The target is an HK97 gp10 family phage protein from Comamonadaceae: MARKLGAEAAQRAEDKANSDMPGFSERALEHIQKEMLAAGRDARVRGEDLVNSAKFAGIRPAEDRAFGPVFQKAIREGLIEPVGFAPRTKGHGTSGGRVYGWGRALA

The starting binder is a nanobody of 117 residues: EVQLVESGGGLVQPGRSLTLSCAASGSDIRFKPMGWYRQAPGKQRELVAAILFAYKKYADSVKGRFTISRDNAKNSIYLQMNSLRPEDTALYYCARSEDYDLTQYYWGQGTQVTVSS

Structure prediction before any mutation:
């Protein structure tokens, strides 16, 4: 039940993000693809770093959970592959984030 | 402790090129926003270029002329400045942000670029 409510909240956040910024999901997905292509086949990238890079590029939803469904789509389309979990990149972190590698569908 | 050391500034004629370098120590720069800012006399410090991962952004006044890059092996960023104009004259600072809204936290001492005949 709590997991279903979290998924619904993430979907509502994505819906709002697309309302506030038409094309949010498509822009975010394209950004992830471009970042992975530029990072290369051997790159390992934390999800929070991809989110932060998207926000750096101006893709800034009201809530970061709006990225959740975008990551799920990126995995389904083979743009990224989950490869493990890691601490936050700088100094803190026990709230491990999913780590992603090169997706099978990338050129 | 994070330290940023700029170099490569100088006096150049309009139309010429310079490359600025910023060597970082004390932490890995791959995962933090890095950037170049400049401040001309009597003006506020302004963003020139910034980089995070592969994404780069530029001030409108330098697009097409300046290129930011990062060399992870040297823990350094660079600013290639082409087609320099007198309006580019400023003290150029390397900066590293601790957050992704580009709140700059660590600054170098600056390197002067002067574009004059």
């Amino acid at each position: 039940m709590a997991r279903k409510l979290g998924a619904e909240a993430a979907q509502r956040a994505e819906d709002k993000a697309n309302s506030d910024m038409p094309g949010f999901s498509e822009r975010a997905l394209e950004h992830i693809q471009k970042e992975m292509l530029a990072a290369g086949r051997d790159a390992r990238v934390r999800g929070e770093d991809l989110v932060n890079s998207a926000k750096f590029a101006g893709i800034r939803p009201a809530e970061d959970r709006a990225f959740g469904p975008v990551f799920q789509k990126a995995i389904r389309e083979g743009l990224i592959e989950p490869v493990g979990f890691a601490p936050r990149t700088k100094g803190h972190g026990t709230s491990g984030g999913r780590v992603y590698g090169w997706g099978r569908a990338l050129a | 402790e994070v330290q940023l050391v700029e170099s490569g500034g100088g006096l150049v004629q309009p139309g010429r090129s310079l490359t600025l370098s910023c060597a970082a120590s004390g932490s890995d720069i791959r995962f933090k926003p890095m950037g170049w800012y400049r401040q001309a006399p009597g003006k506020q410090r302004e963003l020139v270029a910034a980089i995070l991962f592969a994404y780069k952004k530029y001030a409108d006044s330098v697009k097409g002329r300046f290129t930011i890059s990062r060399d992870n092996a040297k823990n350094s960023i660079y600013l290639q400045m082409n087609s320099l104009r007198p309006e580019d004259t400023a003290l150029y600072y390397c900066a590293r942000s601790e957050d992704y809204d580009l709140t700059q936290y660590y600054w170098g001492q600056g390197t002067q670029v002067t574009v004059s005949s």

The site is mostly helical, with target His31 and Glu35 on one stretch and Asp49, Asn52, Ser53, Phe56 and Ala57 on another, while Val45 and Arg60 lie in loops. The nanobody meets it mainly through CDR2 and CDR3. Numbering is sequential along each chain and follows no antibody scheme.

Every structure and every effect on binding here is computed, not measured. Each design is compared with the baseline, the best one so far.

Would ordering Tyr100→Val give you a better binder than the starting one? Yes, a far better one is predicted. In CDR3, tyrosine rests against target Asn52. Valine keeps that contact, adds target Phe56 and makes a backbone hydrogen bond to target Arg60. A compact nonpolar side chain probably fits better beside the Phe56 ring. This design becomes the baseline.

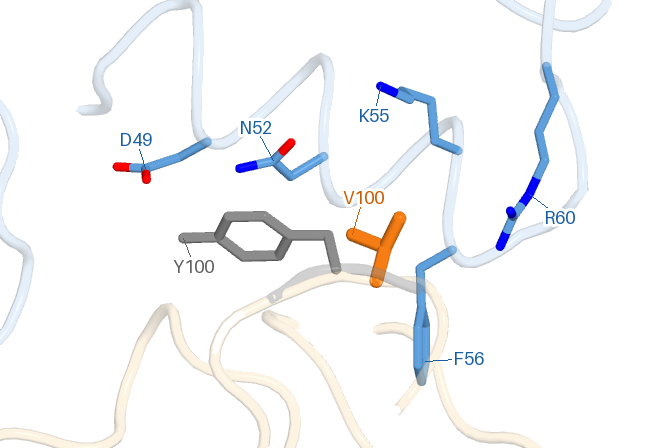
Tyr100→Val, with the old side chain in gray, the new in orange, and target residues including Asn52, Phe56 and Arg60 in blue. Dashes in these pictures mark polar contacts in a single prediction; a bond that most other predictions lack is treated as absent in the text.

Does Leu52→Val weaken or strengthen the binder's grip? It greatly weakens the predicted grip. This CDR2 leucine lies against target Asn52, Ser53 and Phe56. The valine cannot be placed reliably, so its contacts are unknown, though it may be too short to fill the space. Leucine stays.

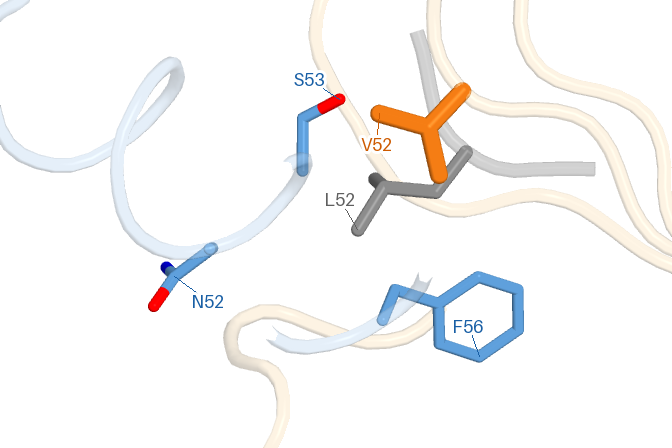
Leu52→Val beside target Asn52, Ser53 and Phe56.

Does Phe53→Ile help or hurt? Neither, by the prediction. In CDR2, phenylalanine touches target Glu35, Ala39, Val45, Leu50 and Ser53, whereas isoleucine touches Glu35 and Asp49. The ring's wider reach apparently brings no net advantage. The baseline is unchanged.

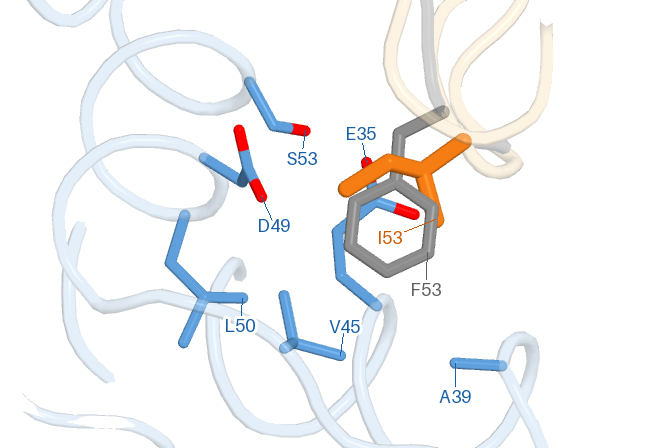
Phe53→Ile among target Glu35, Ala39, Val45, Asp49, Leu50 and Ser53.

Is Ala54→Ile harmful or helpful to the complex? Harmful, as modelled. The backbone of this CDR2 alanine hydrogen-bonds to target Glu35, and isoleucine trades that bond for packing against target Lys34. Binder Tyr55 gains a hydrogen bond to target His31, but binder Leu52 loses target Asn52. The extra bulk may shift the loop. Alanine is kept.

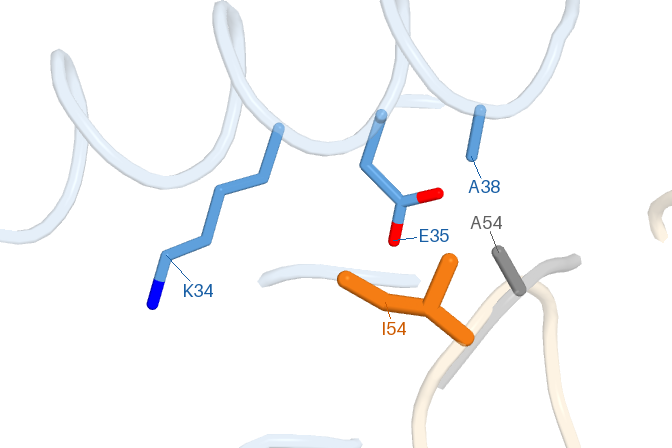
Ala54→Ile near target Lys34, Glu35 and Ala38.

Would Tyr105→Asn give you a better binder than you have now? Yes, the prediction improves. Neither side chain at this CDR3 position makes lasting contact with the target, so the contacts do not explain the gain. Asn105 joins Val100 in the baseline.

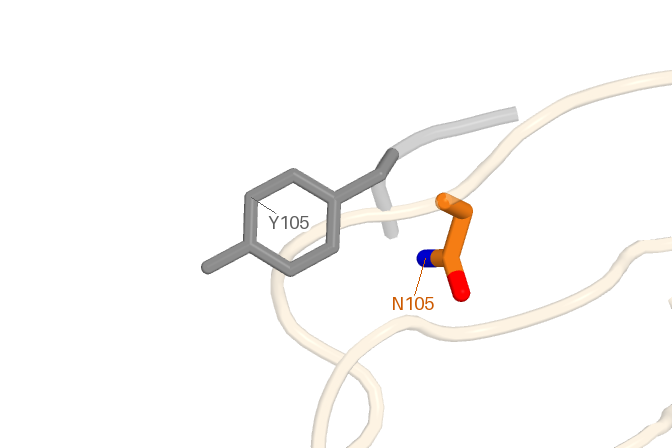
Tyr105→Asn, with no target residue near enough to draw.

Is the grip weakened or strengthened by Leu52→Phe? It is predicted to weaken. Phenylalanine touches target Asn52, Ser53 and Phe56, as leucine does, but its neighbours rearrange. Binder Phe31 loses target Val45 and Asp49, binder Phe53 swaps target Glu35 for Asp49, and binder Pro33 gains target Phe56. The ring seems to fit only at a cost to nearby packing, and the change is dropped.

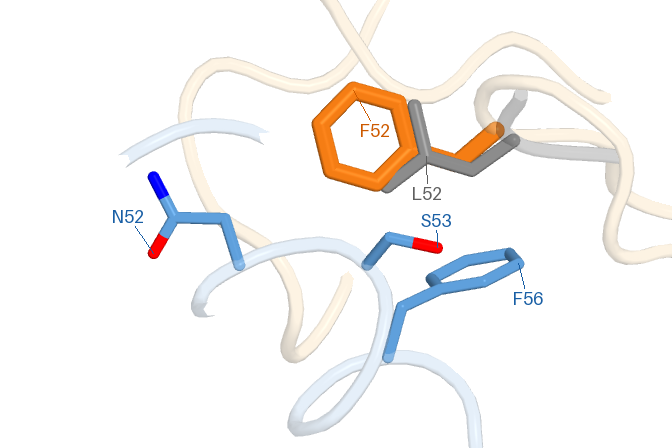
Leu52→Phe with target Asn52, Ser53 and Phe56.

Does Tyr55→His help or hurt? It hurts predicted binding. This CDR2 tyrosine sits against target His31, Phe56 and Ala57, and histidine gives up His31. Binder Leu52, Phe53 and Leu102 also lose target Asn52, Ala39 and Phe56 respectively, although Phe53 picks up target Asp49. A smaller, more polar ring probably supports this patch less well. Tyrosine remains.

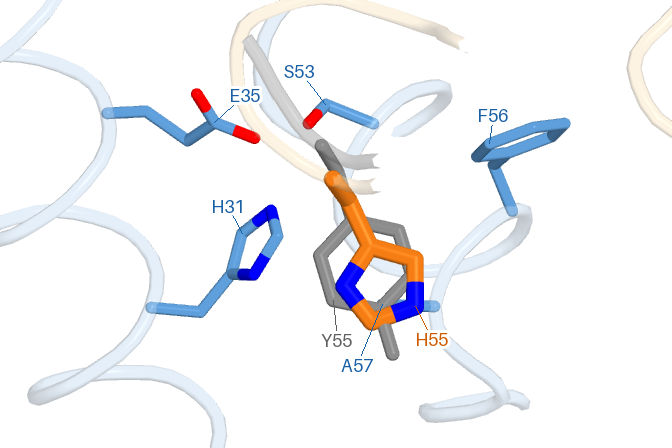
Tyr55→His near target His31, Phe56 and Ala57.

Is Tyr55→Ile harmful or helpful to the complex? The computed effect is harmful. Isoleucine keeps the tyrosine's partners and adds target Glu35, yet binder Leu102 parts from target Phe56. Touching the same residues is apparently not enough, and the flat shape of a ring may matter. The baseline stands.

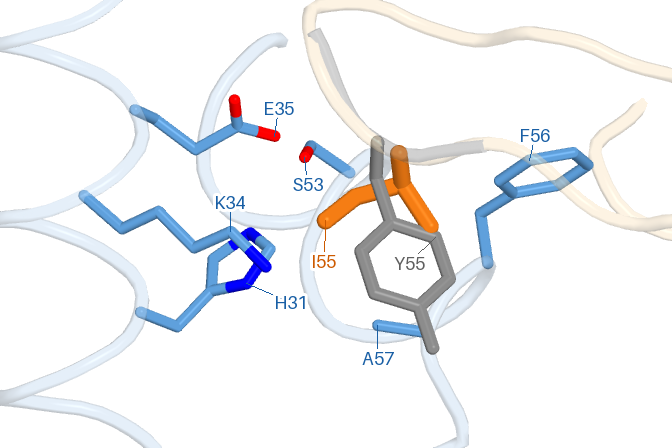
Tyr55→Ile beside target His31, Glu35, Phe56 and Ala57.

Would ordering Leu52→Ile get you a better binder? No, a far worse one is expected. Isoleucine holds on to target Ser53 and Phe56 but loses Asn52. The two side chains are the same size, which suggests that branching next to the backbone, as valine also does, suits this spot poorly. Leucine is retained.

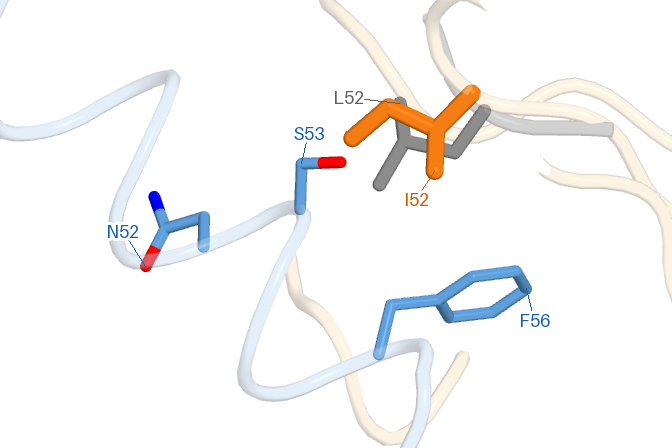
Leu52→Ile next to target Asn52, Ser53 and Phe56.

Does Tyr55→Phe loosen or tighten the hold on the target? Neither, as the modelled hold is essentially unchanged. Both rings lie against target His31, Phe56 and Ala57, so the tyrosine hydroxyl appears to add little. The baseline keeps tyrosine.

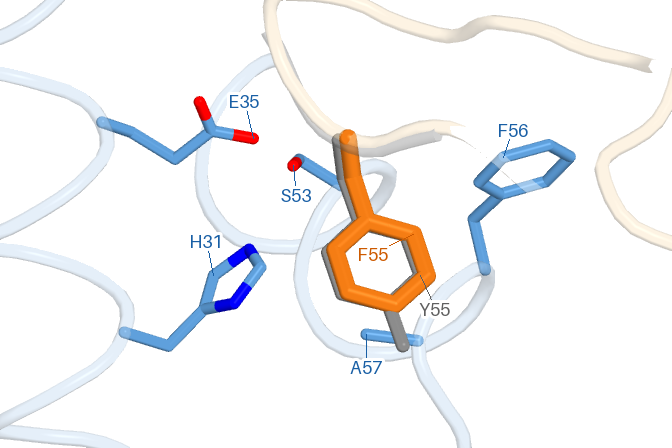
Tyr55→Phe with target His31, Phe56 and Ala57.

Does Tyr55→Lys help or hurt? It is predicted to hurt badly. Lysine still reaches target Phe56 and Ala57 but misses His31. As with histidine, binder Leu52, Phe53 and Leu102 lose target Asn52, Ala39 and Phe56. A flexible, charged chain is probably an even poorer substitute for a broad nonpolar face, and the change is set aside.

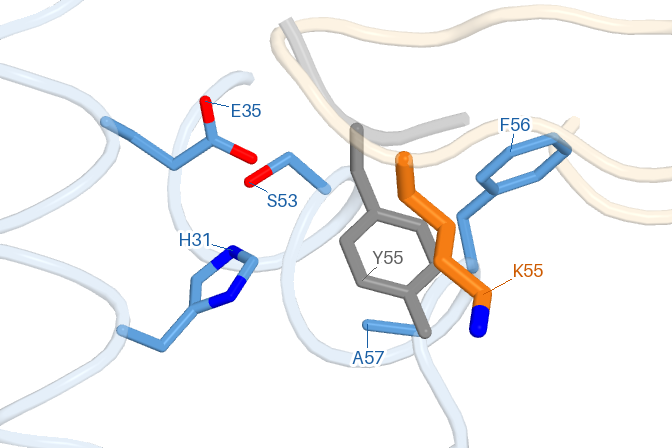
Tyr55→Lys alongside target His31, Phe56 and Ala57.

Is Phe53→Met harmful or helpful to the complex? Helpful, according to the prediction. Methionine keeps target Glu35 and Ser53, gives up Ala39, Val45 and Leu50, and gains Asp49. Its flexible, unbranched chain may settle along these residues more easily than a rigid ring. Met53 enters the baseline with Val100 and Asn105.

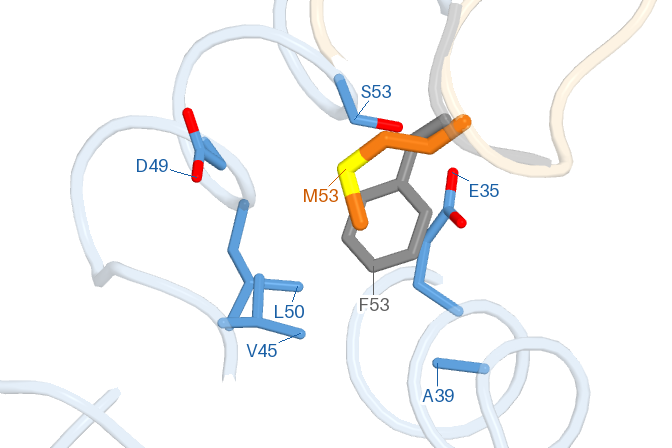
Phe53→Met among target Glu35, Ala39, Val45, Asp49, Leu50 and Ser53.

Would Asp101→Glu give you a better binder? No, an equivalent one is predicted. This CDR3 aspartate forms a salt bridge with target Arg60, which the longer glutamate only grazes. Binder Lys57 also ends up near that arginine, positive beside positive. Since little is lost overall, the bridge may contribute little. Aspartate stays.

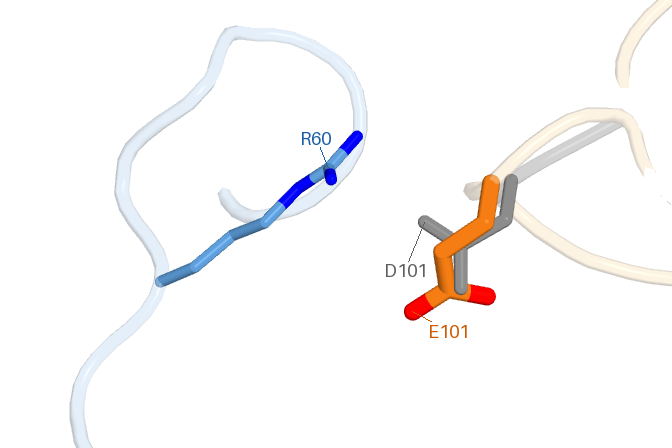
Asp101→Glu near target Arg60.

With Met53 now in the binder, does Tyr55→Phe weaken or strengthen the grip? Neither, for the computed grip is about the same. Phenylalanine again preserves the contacts with target His31, Phe56 and Ala57, supporting the idea that the ring does the work. The baseline holds.

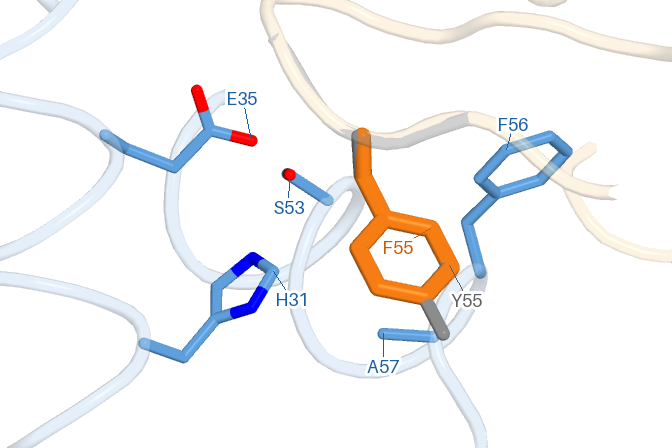
Tyr55→Phe beside target His31, Phe56 and Ala57.

Does Met53→Asn help or hurt? It hurts greatly in the prediction. Asparagine still touches target Glu35 and Ser53, and it forms hydrogen bonds to Glu35 and to the backbone of target Asp49. Those bonds probably fail to repay the cost of stripping water from an amide and losing methionine's nonpolar packing. Methionine is kept.

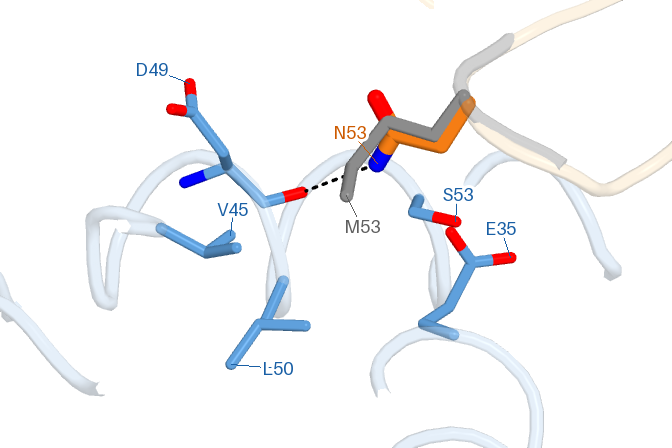
Met53→Asn with target Glu35, Asp49 and Ser53.

Is Asp101→Ser harmful or helpful to the complex? Neither, as it is modelled as roughly neutral. Serine replaces the salt bridge to target Arg60 with a hydrogen bond, which suggests that a negative charge is optional here. The baseline retains aspartate.

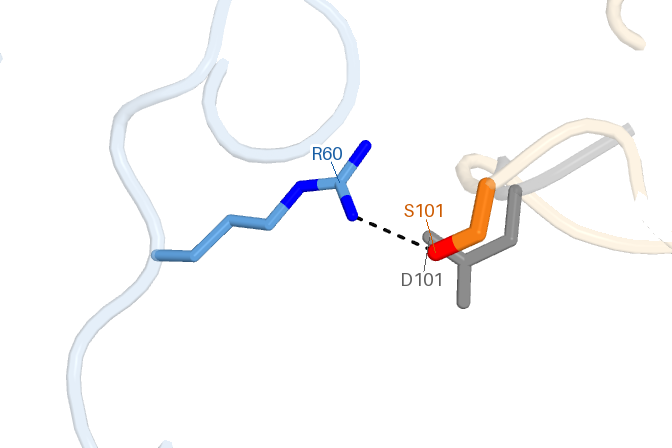
Asp101→Ser beside target Arg60.

Would ordering Val100→Tyr give you a better binder than the baseline? No, a worse one is expected. Tyrosine touches and hydrogen-bonds to target Asn52 and makes a backbone hydrogen bond to target Arg60, but it loses valine's contact with target Phe56. The Arg60 bond comes and goes with either residue, so Phe56 packing is the likelier source of valine's advantage. Valine stays.

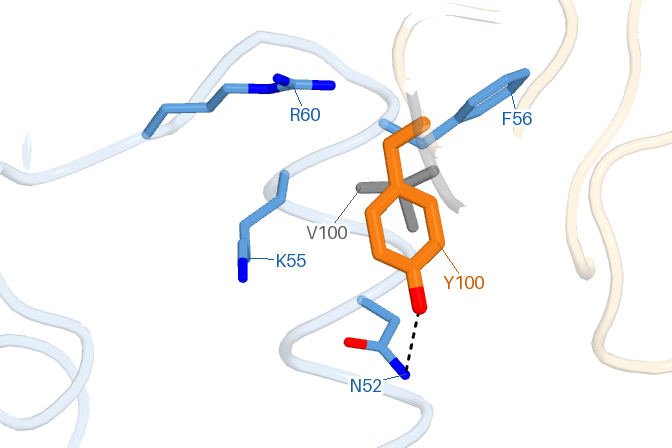
Val100→Tyr near target Asn52, Lys55, Phe56 and Arg60.

The best design of the series, predicted to bind far better than the start, carries Phe53→Met/Tyr100→Val/Tyr105→Asn: EVQLVESGGGLVQPGRSLTLSCAASGSDIRFKPMGWYRQAPGKQRELVAAILMAYKKYADSVKGRFTISRDNAKNSIYLQMNSLRPEDTALYYCARSEDVDLTQNYWGQGTQVTVSS

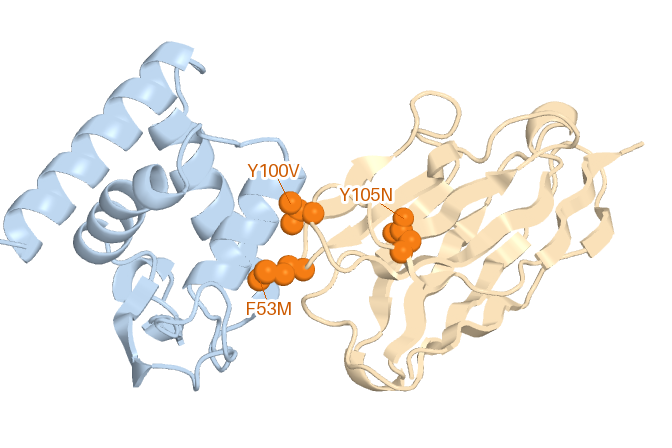
The whole final complex, with the target in pale blue, the binder in pale orange and the side chains that differ from the start as orange spheres.

Against this target, the predictions favor close nonpolar packing around its Phe56, supplied by binder Ala50, Leu52, Tyr55, Val100 and Leu102. Binder Lys57 also leans on that residue and hydrogen-bonds to its backbone, while binder Phe31 covers target Asp49.

On the binder, they favor leucine at 52, tyrosine or phenylalanine at 55, and compact valine over tyrosine at 100. Position 53 does best with flexible, nonpolar methionine, ahead of phenylalanine and isoleucine. A small alanine at 54 keeps the backbone bond to target Glu35. Position 101 accepts aspartate, glutamate or serine, and asparagine is preferred to tyrosine at 105 for reasons the contacts do not show.

The predictions argue against valine, isoleucine or phenylalanine at 52, bulky isoleucine at 54, and histidine, isoleucine or lysine at 55. They also disfavor trading nonpolar packing for hydrogen bonds at 53 or 100.